Q: How does a binder grip a site where greasy side chains sit among charged ones? The target is a DUF2147 domain-containing protein from Alphaproteobacteria.

Target sequence: MGTWLTDGGKSHVKIEPCGDKLCGAIVWLQEPNNEDGSAKLDVNNGDESLRGRPILGLGLLTNFAAKSASKWEGGRIYNPEDGKTYRSKLELVDPDTLKVSGCFLFFCKDQTWTRVQ

Starting minibinder: SAEYSEEEREVLRLMAEARAAGGEEAARIKREVRRRIRRAMYEMGNGAVLSEEERRELERALAQ

The predicted pose of the binder on its target:
Amino acid sequence: MGTWLTDGGKSHVKIEPCGDKLCGAIVWLQEPNNEDGSAKLDVNNGDESLRGRPILGLGLLTNFAAKSASKWEGGRIYNPEDGKTYRSKLELVDPDTLKVSGCFLFFCKDQTWTRVQ
Amino acid sequence: SAEYSEEEREVLRLMAEARAAGGEEAARIKREVRRRIRRAMYEMGNGAVLSEEERRELERALAQ
Repeated sequence: MGTWLTDGGKSHVKIEPCGDKLCGAIVWLQEPNNEDGSAKLDVNNGDESLRGRPILGLGLLTNFAAKSASKWEGGRIYNPEDGKTYRSKLELVDPDTLKVSGCFLFFCKDQTWTRVQ
Repeated sequence: SAEYSEEEREVLRLMAEARAAGGEEAARIKREVRRRIRRAMYEMGNGAVLSEEERRELERALAQ
């Protein structure tokens, strides 16, 4: 599916098949380290046993099922900033532009990710 | 999948409690629901606020 620059330019997410779905993981960070030089970790995760894992390599996107050639639904997006996972959808607006929606109940907000590769 | 998260399910429970409670207690619970939804949208939208249409949809849902 490709590698995408996230809204705000802070990371690259590689999206690829995971079984019959799509999944995505962080493969690049603009700022991979904290101010003290240590690697950024998943410190806001609600599961304490996961808080020691690096942000780099983290799985953000899971379970996206194709609805058409350009749309995927039923997915999940993890936000390490608040440690929460939101229901999510994807749409290829054009070959280099991916709309990423995060949803809470019947409300959704969109981000625009742009193709890196 | 259409499966709601734990946080979403809690908000749905609060909405049901508000419908059952009535009066000032319902108003208090509805304020908490608004707070949680605004927080979630802010976090998902990288600082976004509810649009006018979204605010209307929320108030319609709470008026039930």

A: It has to cover the target's hydrophobic stretch from Phe104 to Phe107 while accommodating Asp82, Lys84, Arg87 and Lys109 nearby. This binder brings three helices to the task. All structures and outcomes discussed here are computed, not measured.

Q: The first trial mutates the binder with E8D/A40L. What happens?

A: In helix 1, Glu8 forms a salt bridge with target Arg87, lies against Phe104 and Leu105, and hydrogen-bonds to the Leu105 backbone. Ala40, in helix 2, touches target Phe104. The pair is predicted to be harmful and is dropped. Asp8 keeps those contacts and Leu40 adds a backbone hydrogen bond to target Tyr86, but binder Ile37 loses Phe104. Neither mutation can be blamed alone.

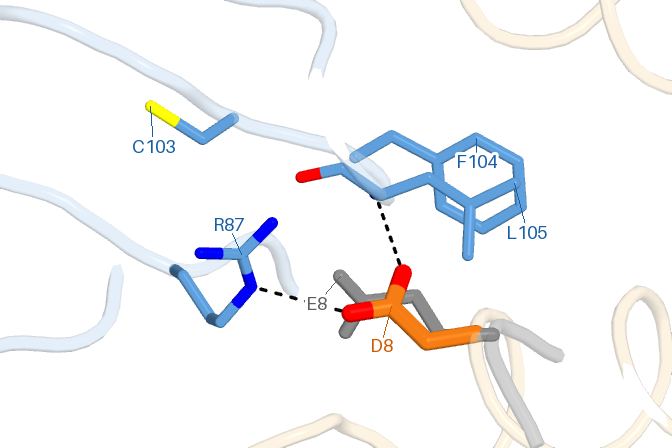
E8D beside target Arg87, Phe104 and Leu105, with the old side chain gray, the new one orange and target residues blue. The close-ups each come from a single predicted structure, whose polar contacts are dashed; a bond that most other predictions lack is treated as absent in the text.

Q: What about E54Y/L58N, in helix 3?

A: Both original residues rest on target Phe107, and Glu54 pairs with target Lys109. The modelled interaction is about as strong as before, so the starting design stays. Neither replacement makes a steady contact, but the binder shifts and its Glu43 pairs with target Lys84, perhaps compensating.

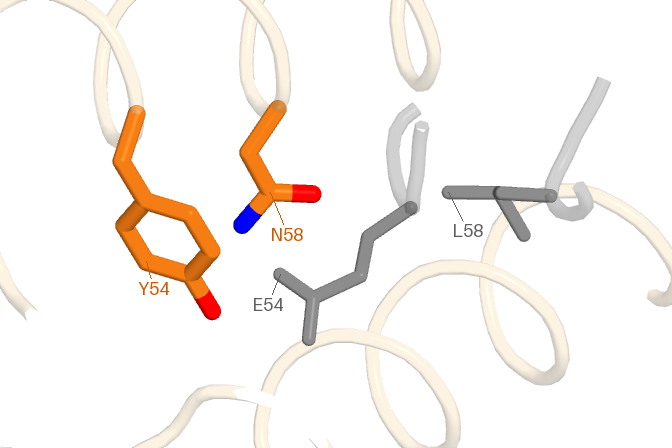
E54Y/L58N, with the old binder overlaid on the new pose.

Q: And A40V alone?

A: Replacing the alanine against target Phe104 is predicted to be helpful, making this the best design so far. Val40 touches the same ring, and its extra carbons probably fill the space better. Elsewhere, binder Glu43 trades contact with target Asp82 for a salt bridge to Lys84.

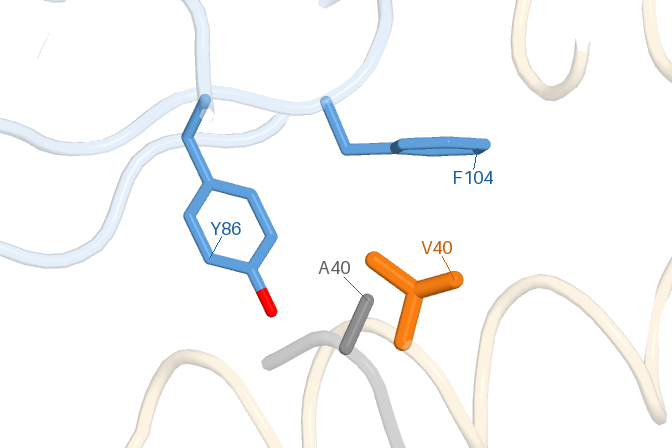
A40V with target Tyr86 and Phe104.

Q: With Val40 carried forward, what does E8M do?

A: It removes the carboxylate that holds target Arg87 and the Leu105 backbone. The modelled interaction gets much weaker, and the binder cannot be placed reliably. Methionine is uncharged and presumably cannot replace those polar links.

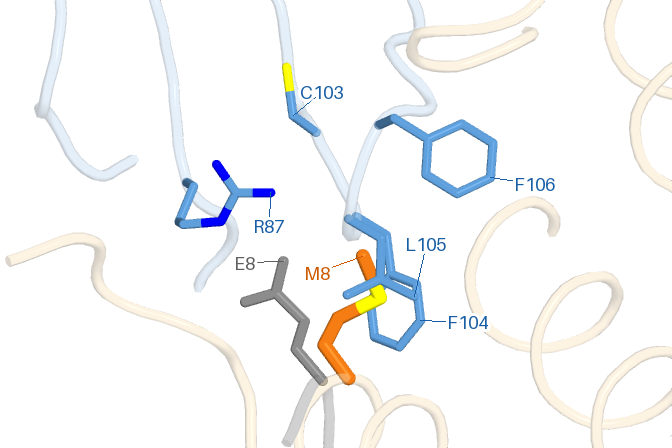
E8M overlaid on the earlier pose, near target Arg87, Phe104 and Leu105.

Q: How does G45T/V49D fare?

A: Gly45 in helix 2 and Val49 in the following loop only graze target Lys109. The change is predicted to be harmless, but brings no gain and is not kept. Thr45 settles against that lysine, while Asp49 stays at its fringe without forming a salt bridge.

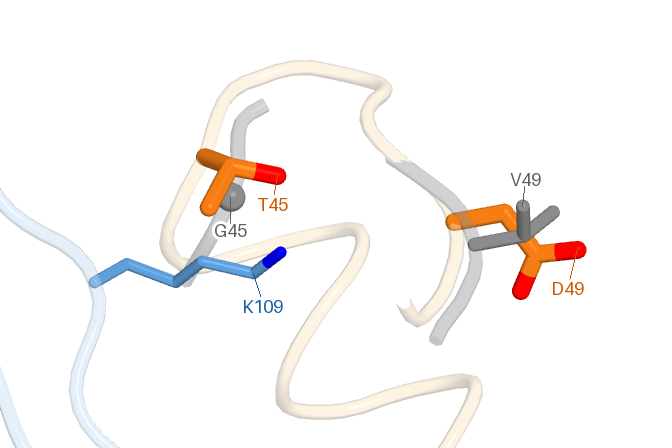
G45T/V49D beside target Lys109.

Q: What happens with E8Y?

A: Glu8 again gives up its links to target Arg87 and Leu105, and the mutation is predicted to be very harmful. No dependable pose emerges. As with methionine, a larger neutral side chain seems a poor substitute for the acid.

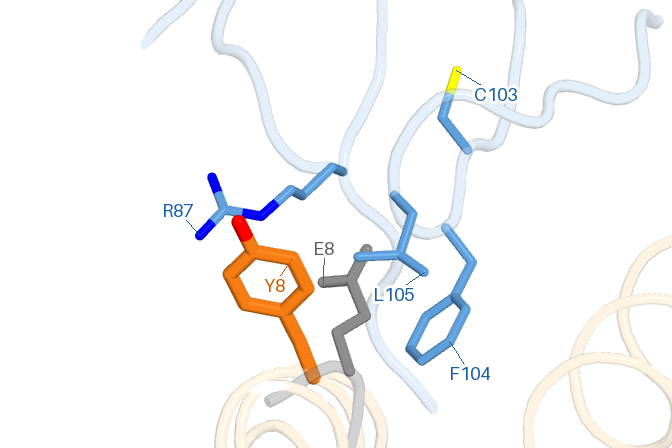
E8Y with target Arg87, Phe104 and Leu105.

Q: And V11Y/A61S?

A: Val11 in helix 1 touches target Phe104 and Leu105, while Ala61 in helix 3 meets target Phe106. Together these mutations make the modelled interaction far weaker. Ser61 keeps its contact, but Tyr11 loses Phe104. The ring may be too bulky, though this trial does not isolate it.

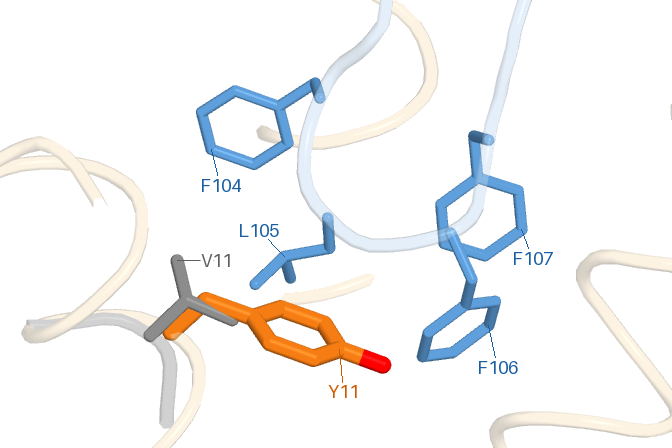
V11Y beside target residues Phe104 to Phe107.

Q: What comes of E7D/A48Y?

A: Glu7 in helix 1 lies against target Phe104, and Ala48 in the loop just brushes target Lys109. The modelled interaction gets stronger, and both mutations join Val40 in the best design so far. Asp7 retains Phe104 and forms a salt bridge with target Lys84, which binder Glu43 relinquishes. Tyr48 leans on Lys109, and binder Leu50 now reaches target Phe107. Either the new charge pairing or the loop packing could explain the gain.

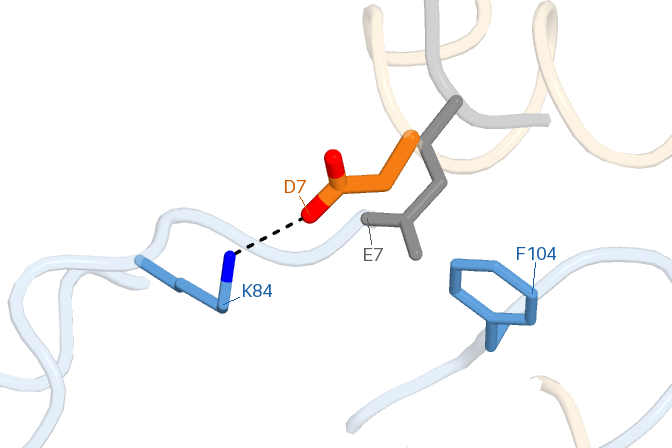
E7D with target Lys84 and Phe104.

Q: On that background, what does V11F do?

A: Val11 still sits against target Phe104 and Leu105, and this replacement is predicted to be very harmful. Phe11 touches the same residues, so the contacts do not explain the loss. Taken with the tyrosine variant, it suggests too little room for a ring.

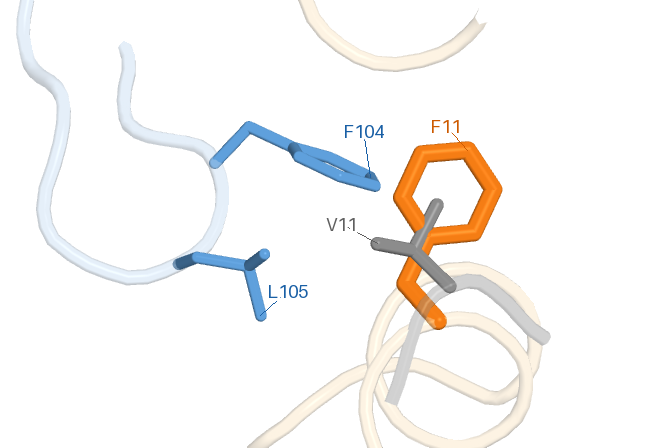
V11F against target Phe104 and Leu105.

Q: How about M44L/E54P?

A: Met44 in helix 2 lies across target Tyr86, Gly102 and Cys103, and Glu54 touches target Phe107. A much weaker modelled interaction results. The pose moves, with Leu44 keeping methionine's partners and adding target Lys109, while Pro54 has no lasting contact. Proline may disturb helix 3, or branched leucine may fit less well than flexible methionine.

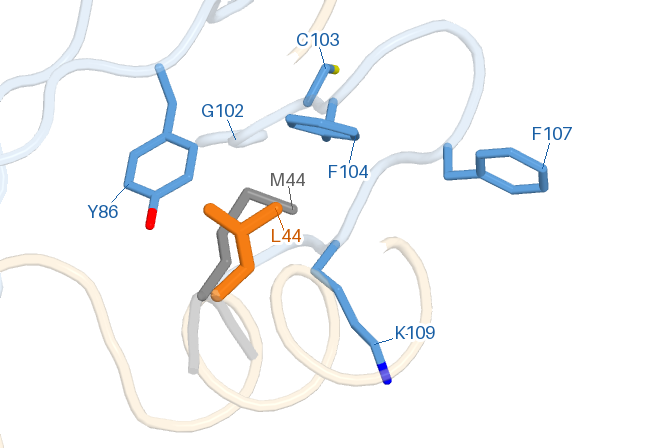
M44L among target Tyr86, Gly102, Cys103 and Lys109.

Q: What does A2E do near the binder's amino terminus?

A: Ala2 only skims target Arg87. The mutation is predicted to be harmless, with no advantage, and is left behind. Glu2 finds no steady partner, so an acid near an arginine does not guarantee a salt bridge.

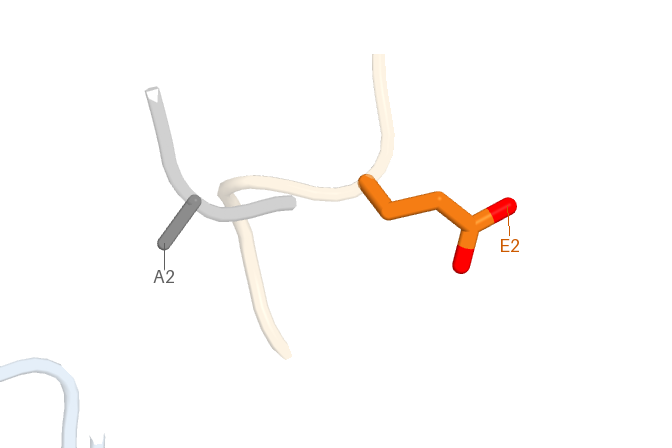
A2E, with the old binder superimposed on the new pose.

Q: And A2S/L58F?

A: Ala2 is marginal, whereas Leu58 rests on target Phe107. This pair is predicted to be very harmful. Ser2 remains marginal, the binder shifts, and both its Phe58 and Glu54 lack the Phe107 contact. Since Asn58 is tolerated in an earlier pair, added bulk seems a likelier cause than losing leucine, though Ser2 is not excluded.

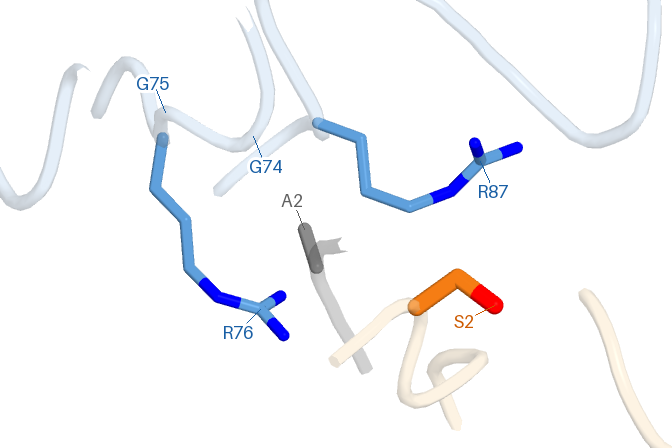
A2S near target Gly74, Arg76 and Arg87.

Q: What follows from L50N?

A: Leu50 reaches from the binder's loop to target Phe107. With asparagine there, the modelled interaction gets far weaker. Asn50 hydrogen-bonds to target Gln111 in a shifted pose, and binder Tyr48 leaves Lys109. The new bond apparently cannot repay the lost hydrophobic packing.

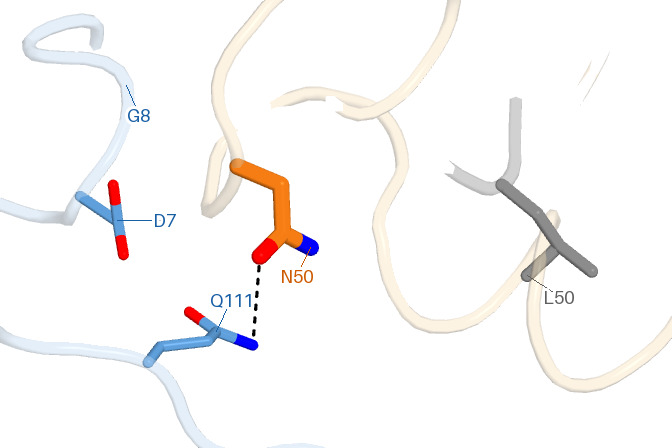
L50N near target Asp7, Gly8 and Gln111, with the old binder overlaid on the new pose.

Q: How does V40I compare?

A: Val40 contacts target Phe104, and enlarging it leaves the modelled interaction essentially unchanged, so valine stays. Ile40 keeps Phe104 and also touches target Lys84. Either beta-branched side chain seems to fill the space adequately.

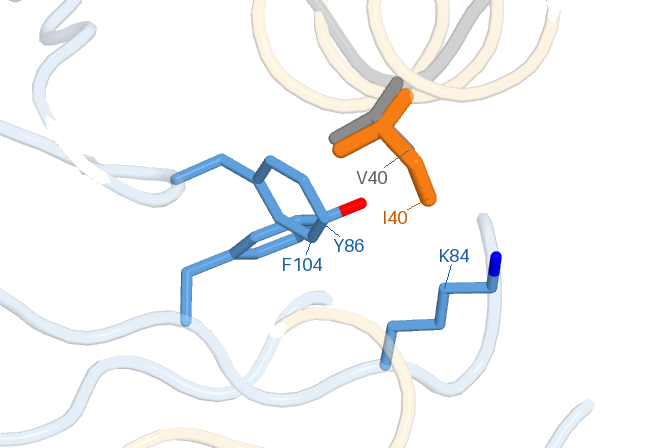
V40I with target Lys84, Tyr86 and Phe104.

Q: What about I37E, in helix 2?

A: Ile37 sits against target Phe107. The swap is predicted to be very harmful. Glu37 still touches the ring, but the pose changes and binder Glu3 loses its backbone hydrogen bond to target Arg76. Placing a charge against this greasy surface is probably costly.

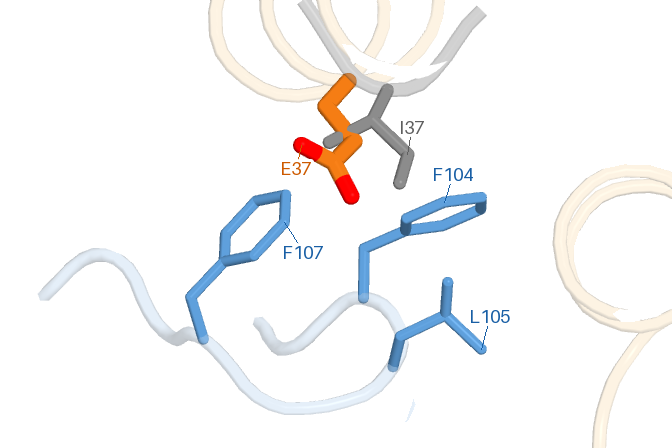
I37E beside target Phe104, Leu105 and Phe107.

Q: And L12W/M44N?

A: Leu12 in helix 1 touches target Leu105, and Met44 covers target Tyr86, Gly102 and Cys103. Here the modelled interaction gets much weaker, with no trustworthy placement of the binder. Tryptophan may crowd Leu105, or short, polar asparagine may leave methionine's patch uncovered.

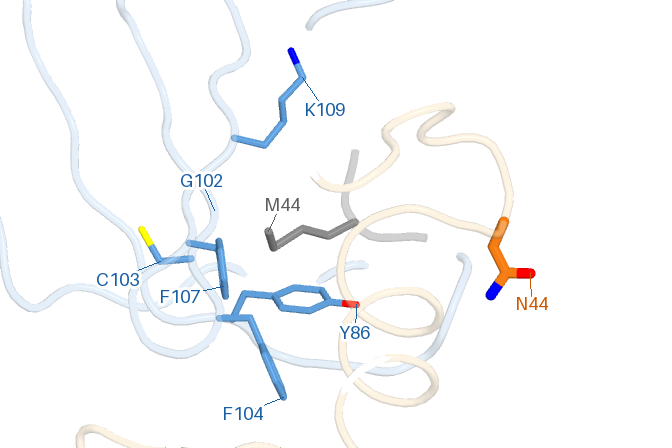
M44N overlaid on the earlier pose, near target Tyr86, Gly102 and Cys103.

Q: What is the effect of Y4E/D7N?

A: Tyr4, in the opening loop, lies on target Arg87 and Leu105, while Asp7 pairs with target Lys84 and touches Phe104. The combination is predicted to be harmful. Glu4 scarcely reaches target Arg76 and Arg87, and Asn7 keeps Phe104 but cedes the salt bridge to binder Glu43. Either loss could matter.

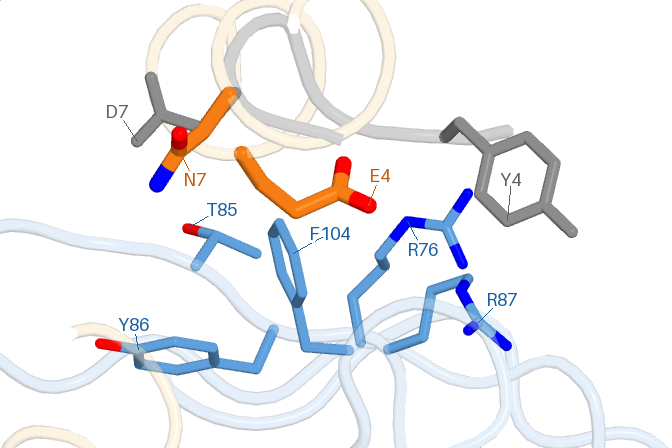
Y4E/D7N near target Arg76, Arg87 and Phe104, with the old binder overlaid on the new pose.

Q: Which design is best overall?

A: The one carrying E7D/A40V/A48Y, whose modelled interaction is much stronger than the starting design's and whose interface is predicted with confidence.

Final sequence: SAEYSEDEREVLRLMAEARAAGGEEAARIKREVRRRIRRVMYEMGNGYVLSEEERRELERALAQ

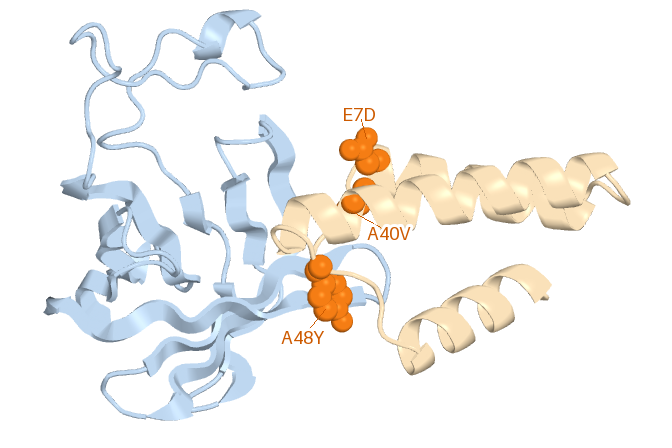
The final complex, with the target pale blue, the binder pale orange and the E7D/A40V/A48Y side chains as orange spheres.

Q: So what does this target want from a binder?

A: The predictions favor aliphatic side chains around target Phe104, Leu105 and Phe107: compact Val11, valine or isoleucine at binder position 40, Ile37 and Leu50. Alongside these, they favor an acid at position 8 to hold target Arg87 and the Leu105 backbone. Support for binder Asp7 near target Lys84, Tyr48 on target Lys109, and the packing of binder Tyr4, Leu12 and Met44 comes only from paired mutations.

They disfavor rings at position 11, large neutral residues at 8, an acid at 37 and a polar amide at 50. Less certainly, proline at 54 and phenylalanine at 58 are also best avoided.